The binder covered a surface of a YHS domain protein from Legionellaceae where helices and loops brought hydrophobic side chains together with several lysines and a histidine. The binder itself was a helical miniprotein of 81 residues. All structures and binding effects described here were predicted by a model, and none is an experimental result.

Target sequence: MRNLRSGCIFLVSFFSLIFNLHAAKAFETQALGANGYDLVAYQTDDKAVPGSSDFFSFNNGVTYLFATQSHKDLFDKNPMKYLPAYGGYCAMAMTLGKKHPTDPQAFLVVDGKLYLNKAKVRDKWLQDIPGHIKKADAIWEKIKDTDPAKL

Starting binder sequence: DNKAKKKEVEDLAKELLKALDNGDDTDEPVFDFVMAMKDDDEKLEKMYKKLFKEQKKGAVGDMKKLVKELVAAYMKKVDKQ

Folding the sequences together gives this model.
């Protein structure tokens, strides 16, 4: 790490050590986004496509995998275009104020936004898409920073 | 139709009560139970929000009571339709 660089001074070494401890803690809280499925493929191909460990990006402490270099490049250019609603939590569960995991196959792109669900609630989600989005959007703004365990 | 809705809620209530009795995790059983009853009914919504509150506390006895009350309230609602 810093030991082989130009003999950098004490302060750089100390800052690097503190930074490494902080990075290790942040790494412990990192998650695999969208169960490792390619977020770009949902938009470009309307398909749930597994990503590859060969093509990955970090975004806000989350690791995202892509099926191709091209998809990784598209995501890196404009992550907000491809990031799912509600931090990738189940959209139907969000209407109940819960942060639940999703099935990569239970998706819908609505007006360019990706919504993920548990498989078992997909039919309920489809019964009133605008109403569910309106309710989930309002709840998300209240709980987006809240630990799932506290919901 | 009404028979199917009632049976789904009864079966999910039994699964949730079983998880409570066994000390199992209730996150999925509570979600499934509430989702089966979810609609715009204000009374039911107040009741399942209270169920979430007792779940956070780990209050098994209060949860079991609320599950039974929710089933009764749901059955009464469906019978009026």
């Amino acid at each position: 790490m810093r030991n082989l660089r130009s003999g950098c001074i004490f302060l750089v070494s100390f800052f690097s050590l503190i930074f490494n401890l902080h990075a290790a803690k942040a790494f412990e809280t990192q998650a695999l986004g969208a169960n490792g499925y390619d977020l770009v493929a949902y938009q470009t191909d309307d398909k749930a496509v597994p990503g590859s460990s060969d093509f990955f990006s970090f975004n806000n402490g989350v690791t995202y995998l892509f099926a191709t270099q091209s998809h990784k490049d598209l995501f890196d250019k404009n992550p907000m275009k491809y990031l799912p609603a509600y931090g990738g939590y189940c959209a139907m569960a969000m209407t109940l104020g819960k942060k639940h995991p999703t099935d990569p196959q239970a998706f819908l792109v609505v007006d360019g936004k990706l919504y993920l669900n548990k498989a078992k609630v997909r039919d309920k989600w489809l019964q009133d898409i605008p109403g569910h989005i309106k309710k989930a959007d309002a709840i998300w703004e209240k709980i987006k920073d809240t630990d799932p365990a506290k919901l | 139709d009404n028979k199917a809705k009632k049976k789904e809620v009864e079966d999910l209530a039994k699964e949730l009560l079983k998880a409570l009795d066994n000390g199992d995790d209730t996150d999925e059983p509570v979600f499934d139970f509430v989702m089966a009853m979810k609609d715009d009914d204000e009374k039911l919504e107040k009741m399942y929000k209270k169920l979430f509150k007792e779940q956070k506390k780990g209050a098994v006895g209060d949860m079991k009571k609320l599950v039974k009350e929710l089933v009764a309230a749901y059955m009464k609602k469906v019978d009026k339709q």

In the starting design, helix 2 of the binder laid F31, V34 and M35 against a target patch that included M92, A93, L96 and V121, while its E28 and D32 paired with target lysines. Binder K38 touched the patch from the following loop, and helix 3 reached target L96, K98, K135 and L151. Each variant was built on the best design so far, the incumbent, and compared with it. Below, positions up to 81 belong to the binder and higher numbers to the target.

The first variant combined E to Y at position 28, F to H at position 31, D to Y at position 32 and K to W at position 56. It ranked far lower than the starting design. E28 had formed salt bridges with target K118 and K120, D32 had paired with K120, F31 had lain across the hydrophobic patch, and K56 had touched L151. No reliable binding pose emerged. Losing both acids and the phenyl ring was a plausible cause, but no single substitution could be blamed.

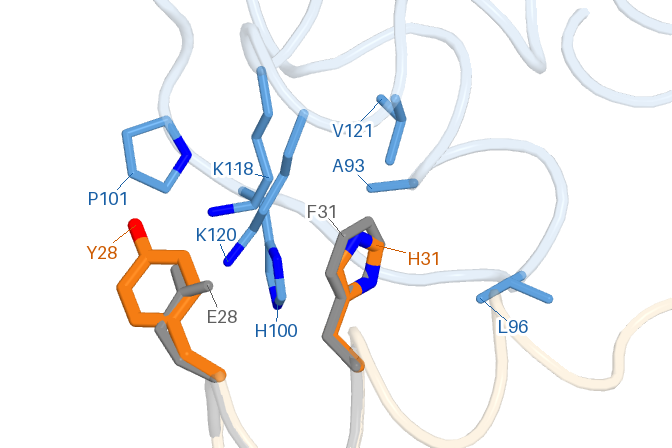
F to H at position 31 and E to Y at position 28, overlaid on the earlier pose, with old side chains gray, new ones orange and target residues, including H100, K118 and K120, blue. In every panel, a dashed line is a polar contact in that particular model; the description keeps to bonds found in a majority of the models.

Changing K to Y at position 38 and K to R at position 56 was predicted to be beneficial. In the loop, K38 had held a positive charge near target K135. Tyrosine kept the packing against M92 and L96, reached K124 and hydrogen bonded to K135, which also gained a salt bridge with binder D40. In helix 3, R56 touched K150 as well as L151. Relief of charge repulsion may have helped, although the two effects were not separated. Both substitutions entered the new incumbent.

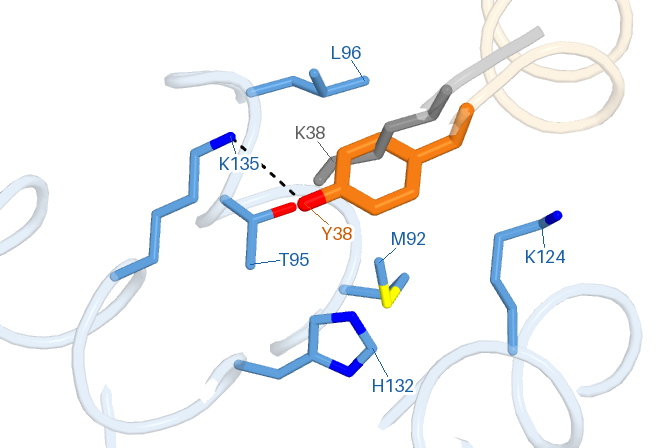
K to Y at position 38, with target M92, L96, K124 and K135.

The calculation strongly disfavored V to W at position 34 together with A to Q at position 36, both in helix 2. V34 had only grazed target L96, and tryptophan packed against it, whereas Q36 made no lasting contact where alanine had brushed K124. These contacts did not explain the loss, but added packing was evidently no guarantee of improvement.

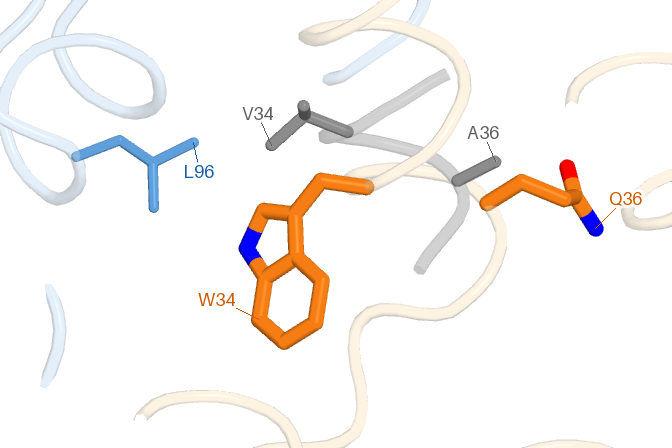
V to W at position 34 and A to Q at position 36, with target L96.

A variant with F to H at position 31 and R to Y at position 56 ranked far lower. In the incumbent, F31 rested against target A93, H100, K118 and V121, and R56 against K150 and L151. The variant could not be placed with confidence. The smaller, more polar histidine might have suited the patch poorly, but the loss of arginine could also have mattered.

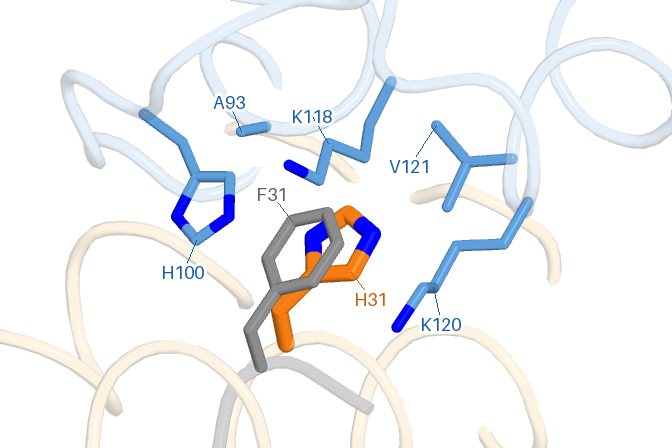
F to H at position 31, overlaid on the earlier pose among target A93, H100, K118 and V121.

On its own, F to E at position 31 was predicted to be deleterious. Glutamate hydrogen bonded to target H100 and formed a salt bridge with K118, but gave up the ring's contacts with A93 and V121. Binder E28 also lost its hydrogen bond to H100. The new polar interactions apparently did not repay the lost hydrophobic packing.

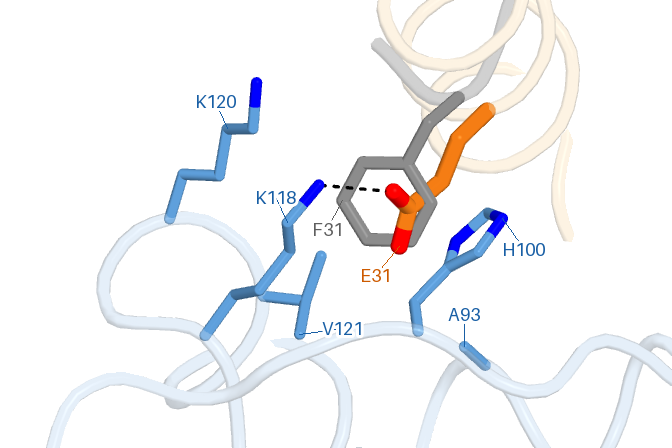
F to E at position 31, with target A93, H100, K118 and V121.

With E to K at position 10, the design ranked higher and became the incumbent. This helix 1 position had no persistent contact with the target before or after. Elsewhere, binder F31 gained packing against target C90, and E45 against L96. The charge reversal may have acted indirectly through the binder's own structure, but the contacts did not establish how.

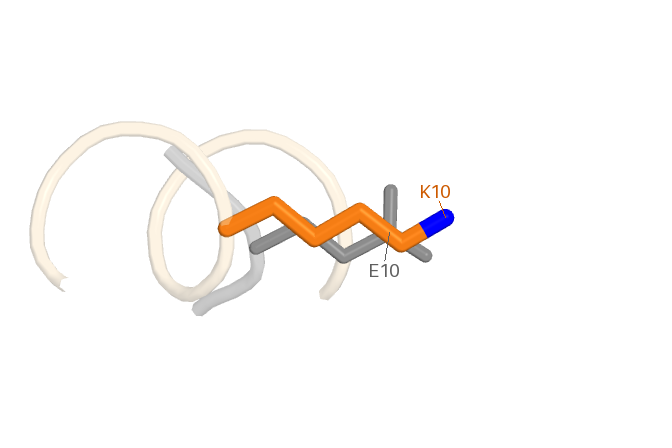
E to K at position 10, with no target residue near enough to be drawn.

Substituting E to D at position 45 was predicted to be neutral, and E45 was retained. The shorter acid in helix 3 kept the salt bridge with target K135 while losing the packing against L96. That packing therefore seemed to contribute little.

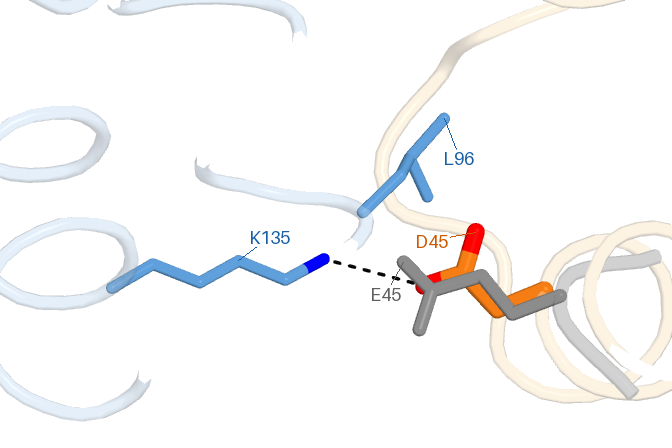
E to D at position 45, with target L96 and K135.

The next variant carried A to I at position 36, Y to V at position 38, L to I at position 70 and M to N at position 75. It was favored by the calculation, and all four substitutions passed into the incumbent. Where A36 had scarcely met target K124, I36 made a backbone hydrogen bond to it. V38 lost the tyrosine's hydrogen bond to K135 but preserved its packing against M92, L96 and K124 and its backbone hydrogen bond to K124. Binder R56 gained a hydrogen bond to the K150 backbone. Positions 70 and 75, in helix 4, made no steady contact with the target, and the credit could not be divided among the four.

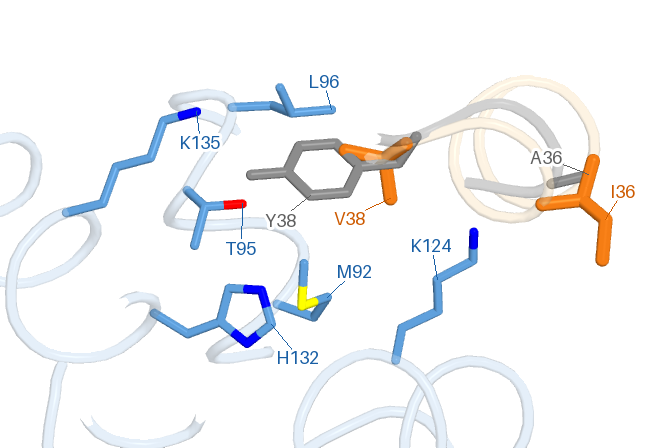
Y to V at position 38 and A to I at position 36, with target M92, L96, K124 and K135.

Pairing E to D at position 28 with R to Y at position 56 was predicted to be strongly deleterious. D28 still formed a salt bridge with target K118 but no longer hydrogen bonded to H100. Y56 lost the arginine's hold on K150 and L151, including the backbone hydrogen bond. Both helices thus gave up interactions, and either loss could have contributed.

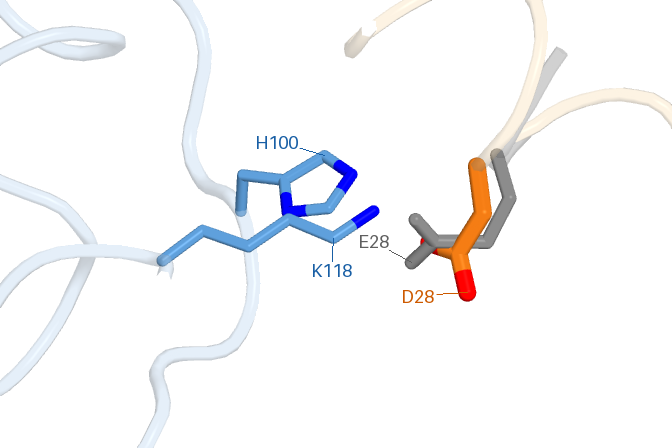
E to D at position 28, with target H100 and K118.

F to W at position 31, combined with R to F at position 56, ranked far below the incumbent. The model found no dependable pose. The larger indole may have fitted poorly where F31 had met target C90, H100, K118 and V121, and a phenylalanine side chain could not donate the hydrogen bond that R56 had made to K150.

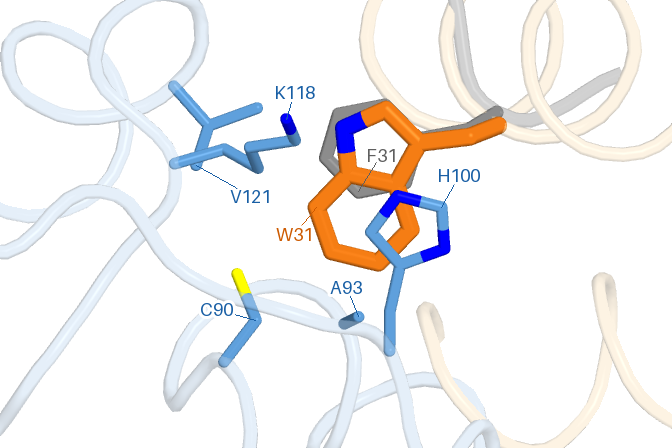
F to W at position 31, overlaid on the earlier pose among target C90, H100, K118 and V121.

When E to D at position 28 was joined by K to E at position 49, the variant ranked lower. This time D28 kept both the hydrogen bond to target H100 and the salt bridge with K118, while position 49, in helix 3, lost only a glancing contact with L96. Binder V38 stopped packing against K124, and the R56 hydrogen bond moved from the backbone of K150 to that of L151. These modest shifts offered no clear explanation.

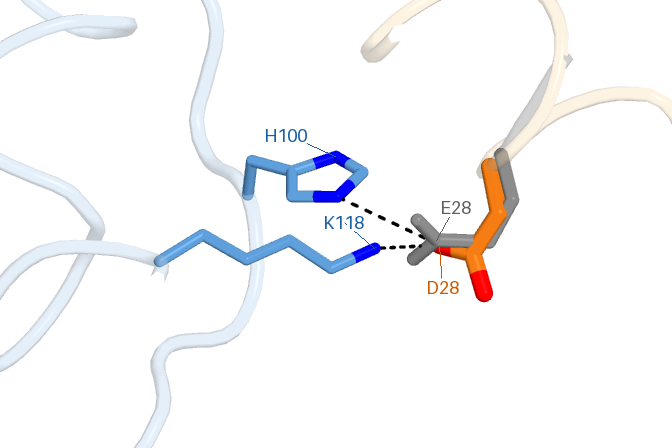
E to D at position 28, beside target H100 and K118.

D to E at position 32 with V to L at position 38 was disfavored. E32 packed and paired with target K120 as aspartate had, and L38 reproduced the valine's contacts with M92, L96 and K124. Each side chain had grown by a carbon without gaining a partner, and the contacts alone did not account for the decline.

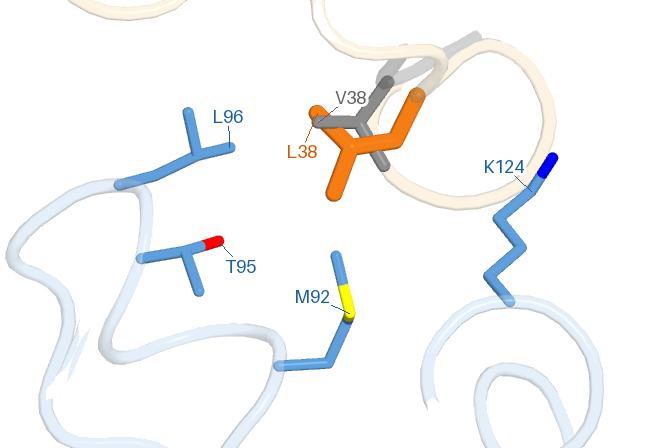
V to L at position 38, with target M92, T95, L96 and K124.

Another variant brought together F to W at position 31, D to E at position 32, V to E at position 34 and Y to E at position 48. It ranked far lower. W31 touched target C90, A93, H100 and K118 but missed V121, and E32 kept the salt bridge with K120 without the packing. Positions 34 and 48 remained marginal to L96. Binder E28 lost its bonds to H100 and K118, and I36 its bond to K124, suggesting that the combination had unsettled helix 2.

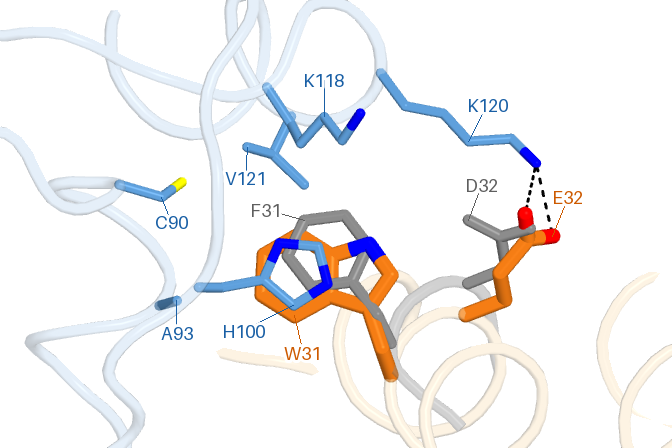
F to W at position 31 and D to E at position 32, with target C90, H100, K118, K120 and V121.

The single substitution R to E at position 56 was strongly disfavored. Arginine had packed against target K150 and L151 and hydrogen bonded to the K150 backbone, whereas glutamate merely skimmed A149 and K150. An acid might seem a natural partner for a lysine, but this site appeared to reward a long side chain able to donate a hydrogen bond to the main chain.

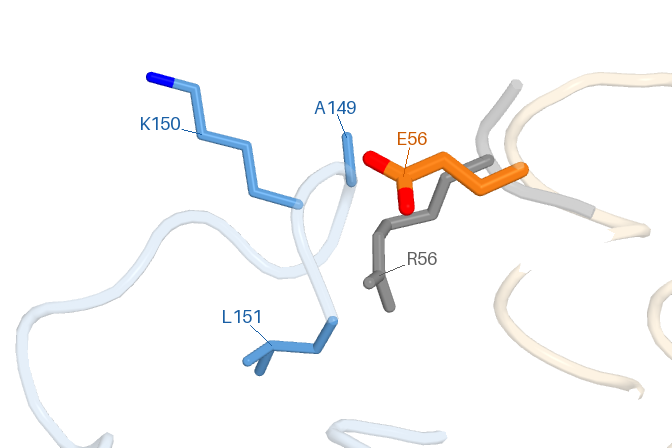
R to E at position 56, with target A149, K150 and L151.

For V to Q at position 38 with Q to W at position 55, the predicted effect was strongly deleterious. V38 had sat against target M92, L96 and K124, while Q55, in helix 3, had only brushed K98. The new contacts were uncertain because no trustworthy pose was found. A polar amide on the hydrophobic patch, a bulky ring at position 55, or both could have been responsible.

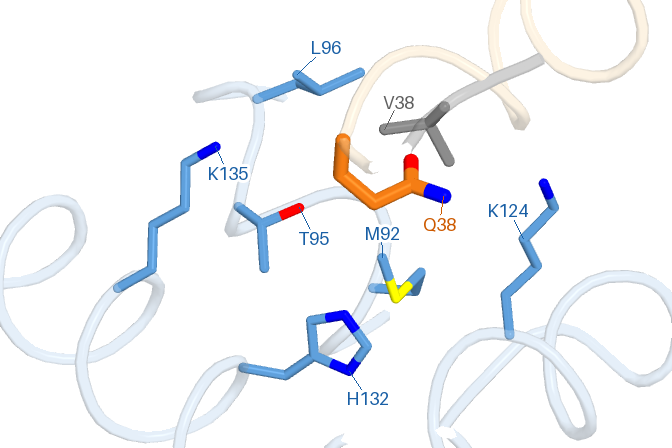
V to Q at position 38, overlaid on the earlier pose near target M92, L96 and K124.

Helix 2 then received E to L at position 28, F to V at position 31, D to P at position 32 and M to Q at position 35. The calculation ranked this variant far lower, and could not settle on a pose. The substitutions removed the acids paired with target K118 and K120, replaced the phenyl ring, and put a polar group where M35 had met A93, L96 and V121. Proline, which lacks a backbone amide hydrogen, may also have disturbed the helix.

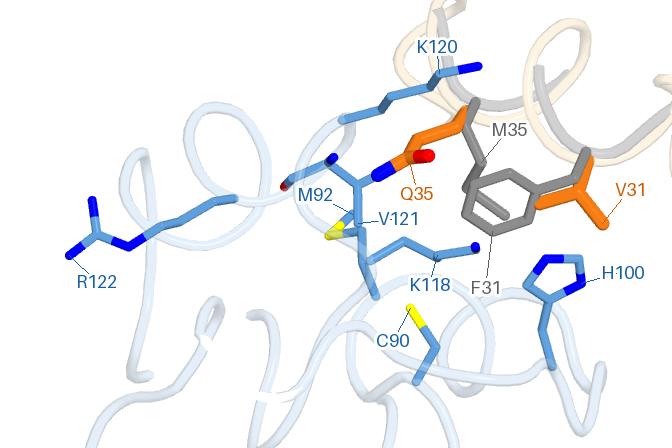
M to Q at position 35 and F to V at position 31, overlaid on the earlier pose near target C90, M92, H100 and V121.

V to F at position 38, made alone, ranked lower. Phenylalanine retained the packing against target M92 and L96 and the backbone hydrogen bond to K124, but no longer packed against that lysine. Binder R56 also lost its hydrogen bond to K150. Although tyrosine had served in earlier incumbents, compact valine seemed to fit this version of the loop better than a ring.

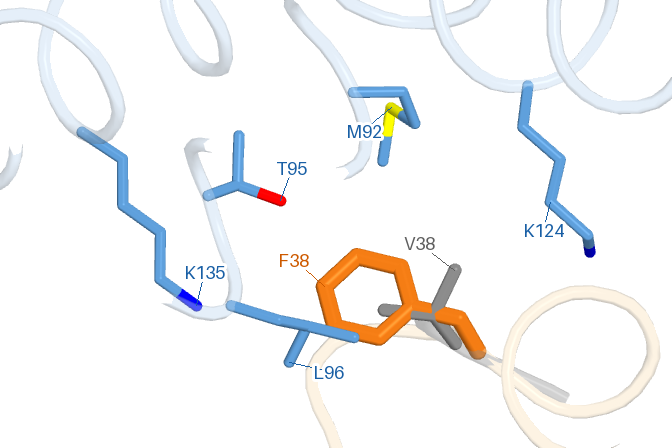
V to F at position 38, with target M92, L96, K124 and K135.

Exchanging M to L at position 35 was predicted to be strongly deleterious. Methionine had contacted target A93, L96 and V121, whereas leucine kept V121 and shifted to M92 and K124. Neighboring binder residues picked up packing, but F31 lost C90, and the hydrogen bonds from E28 to H100 and from I36 to K124 disappeared. The flexible, unbranched methionine probably let helix 2 sit in a way that branched leucine could not, despite their similar size.

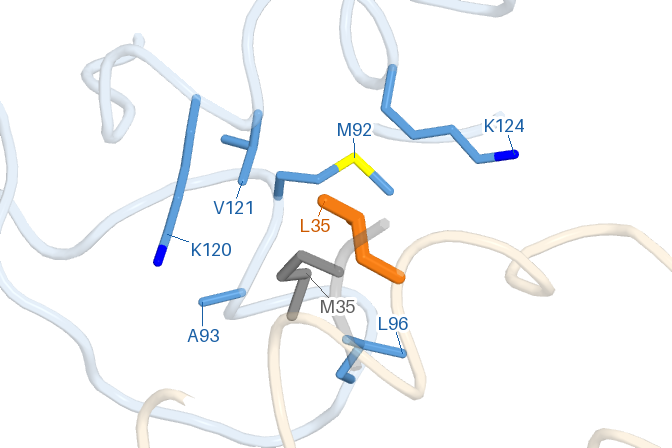
M to L at position 35, with target M92, A93, L96, V121 and K124.

A variant bearing F to Q at position 31 ranked far lower. Of the ring's contacts with target C90, H100, K118 and V121, glutamine kept only H100. Binder E28 lost its interactions with H100 and K118, and D32 its packing against K120. The phenyl ring thus appeared both to cover hydrophobic surface and to help position the neighboring acids.

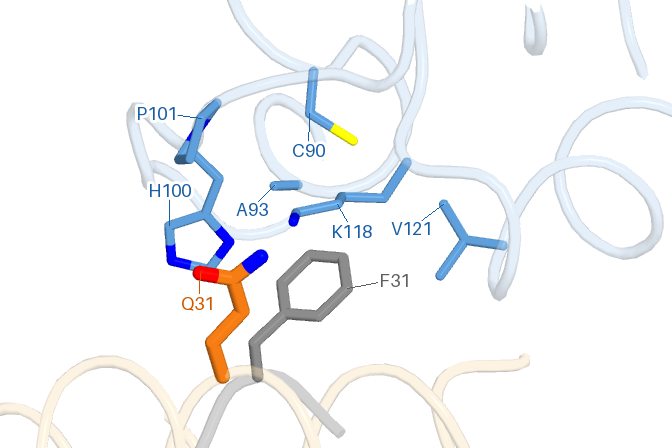
F to Q at position 31, with target C90, H100, K118 and V121.

The best design overall was the eighth variant, which ranked far higher than the start and had a confidently predicted interface. Relative to the start, it carried E to K at position 10, A to I at position 36, K to V at position 38, K to R at position 56, L to I at position 70 and M to N at position 75.

Final binder sequence: DNKAKKKEVKDLAKELLKALDNGDDTDEPVFDFVMIMVDDDEKLEKMYKKLFKEQRKGAVGDMKKLVKEIVAAYNKKVDKQ

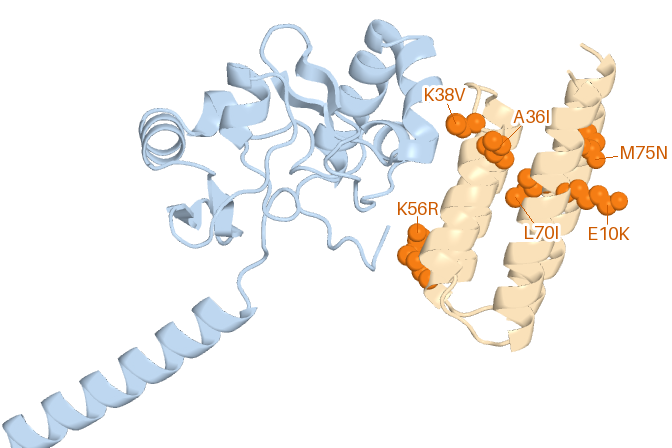
The final complex, with the target pale blue, the binder pale orange and the side chains that differ from the start shown as orange spheres.

Against this target, the predictions favored a closely fitted hydrophobic center: phenylalanine at binder position 31 against C90, H100, K118 and V121, methionine at 35 against A93, L96 and V121, and compact valine at 38 against M92, L96 and K124. Around it, the favored design placed F52 against L96 and K98, made backbone hydrogen bonds from positions 36 and 38 to K124, and set acids opposite target lysines, with E28 at K118, D32 at K120, and D40 and either acid at position 45 at K135. At position 56, the predictions preferred arginine, which reached the K150 backbone. They disfavored polar replacements at 31, leucine at 35, phenylalanine in place of valine at 38 and glutamate at 56, as well as every combination that put tryptophan at 31 or an aromatic residue at 56.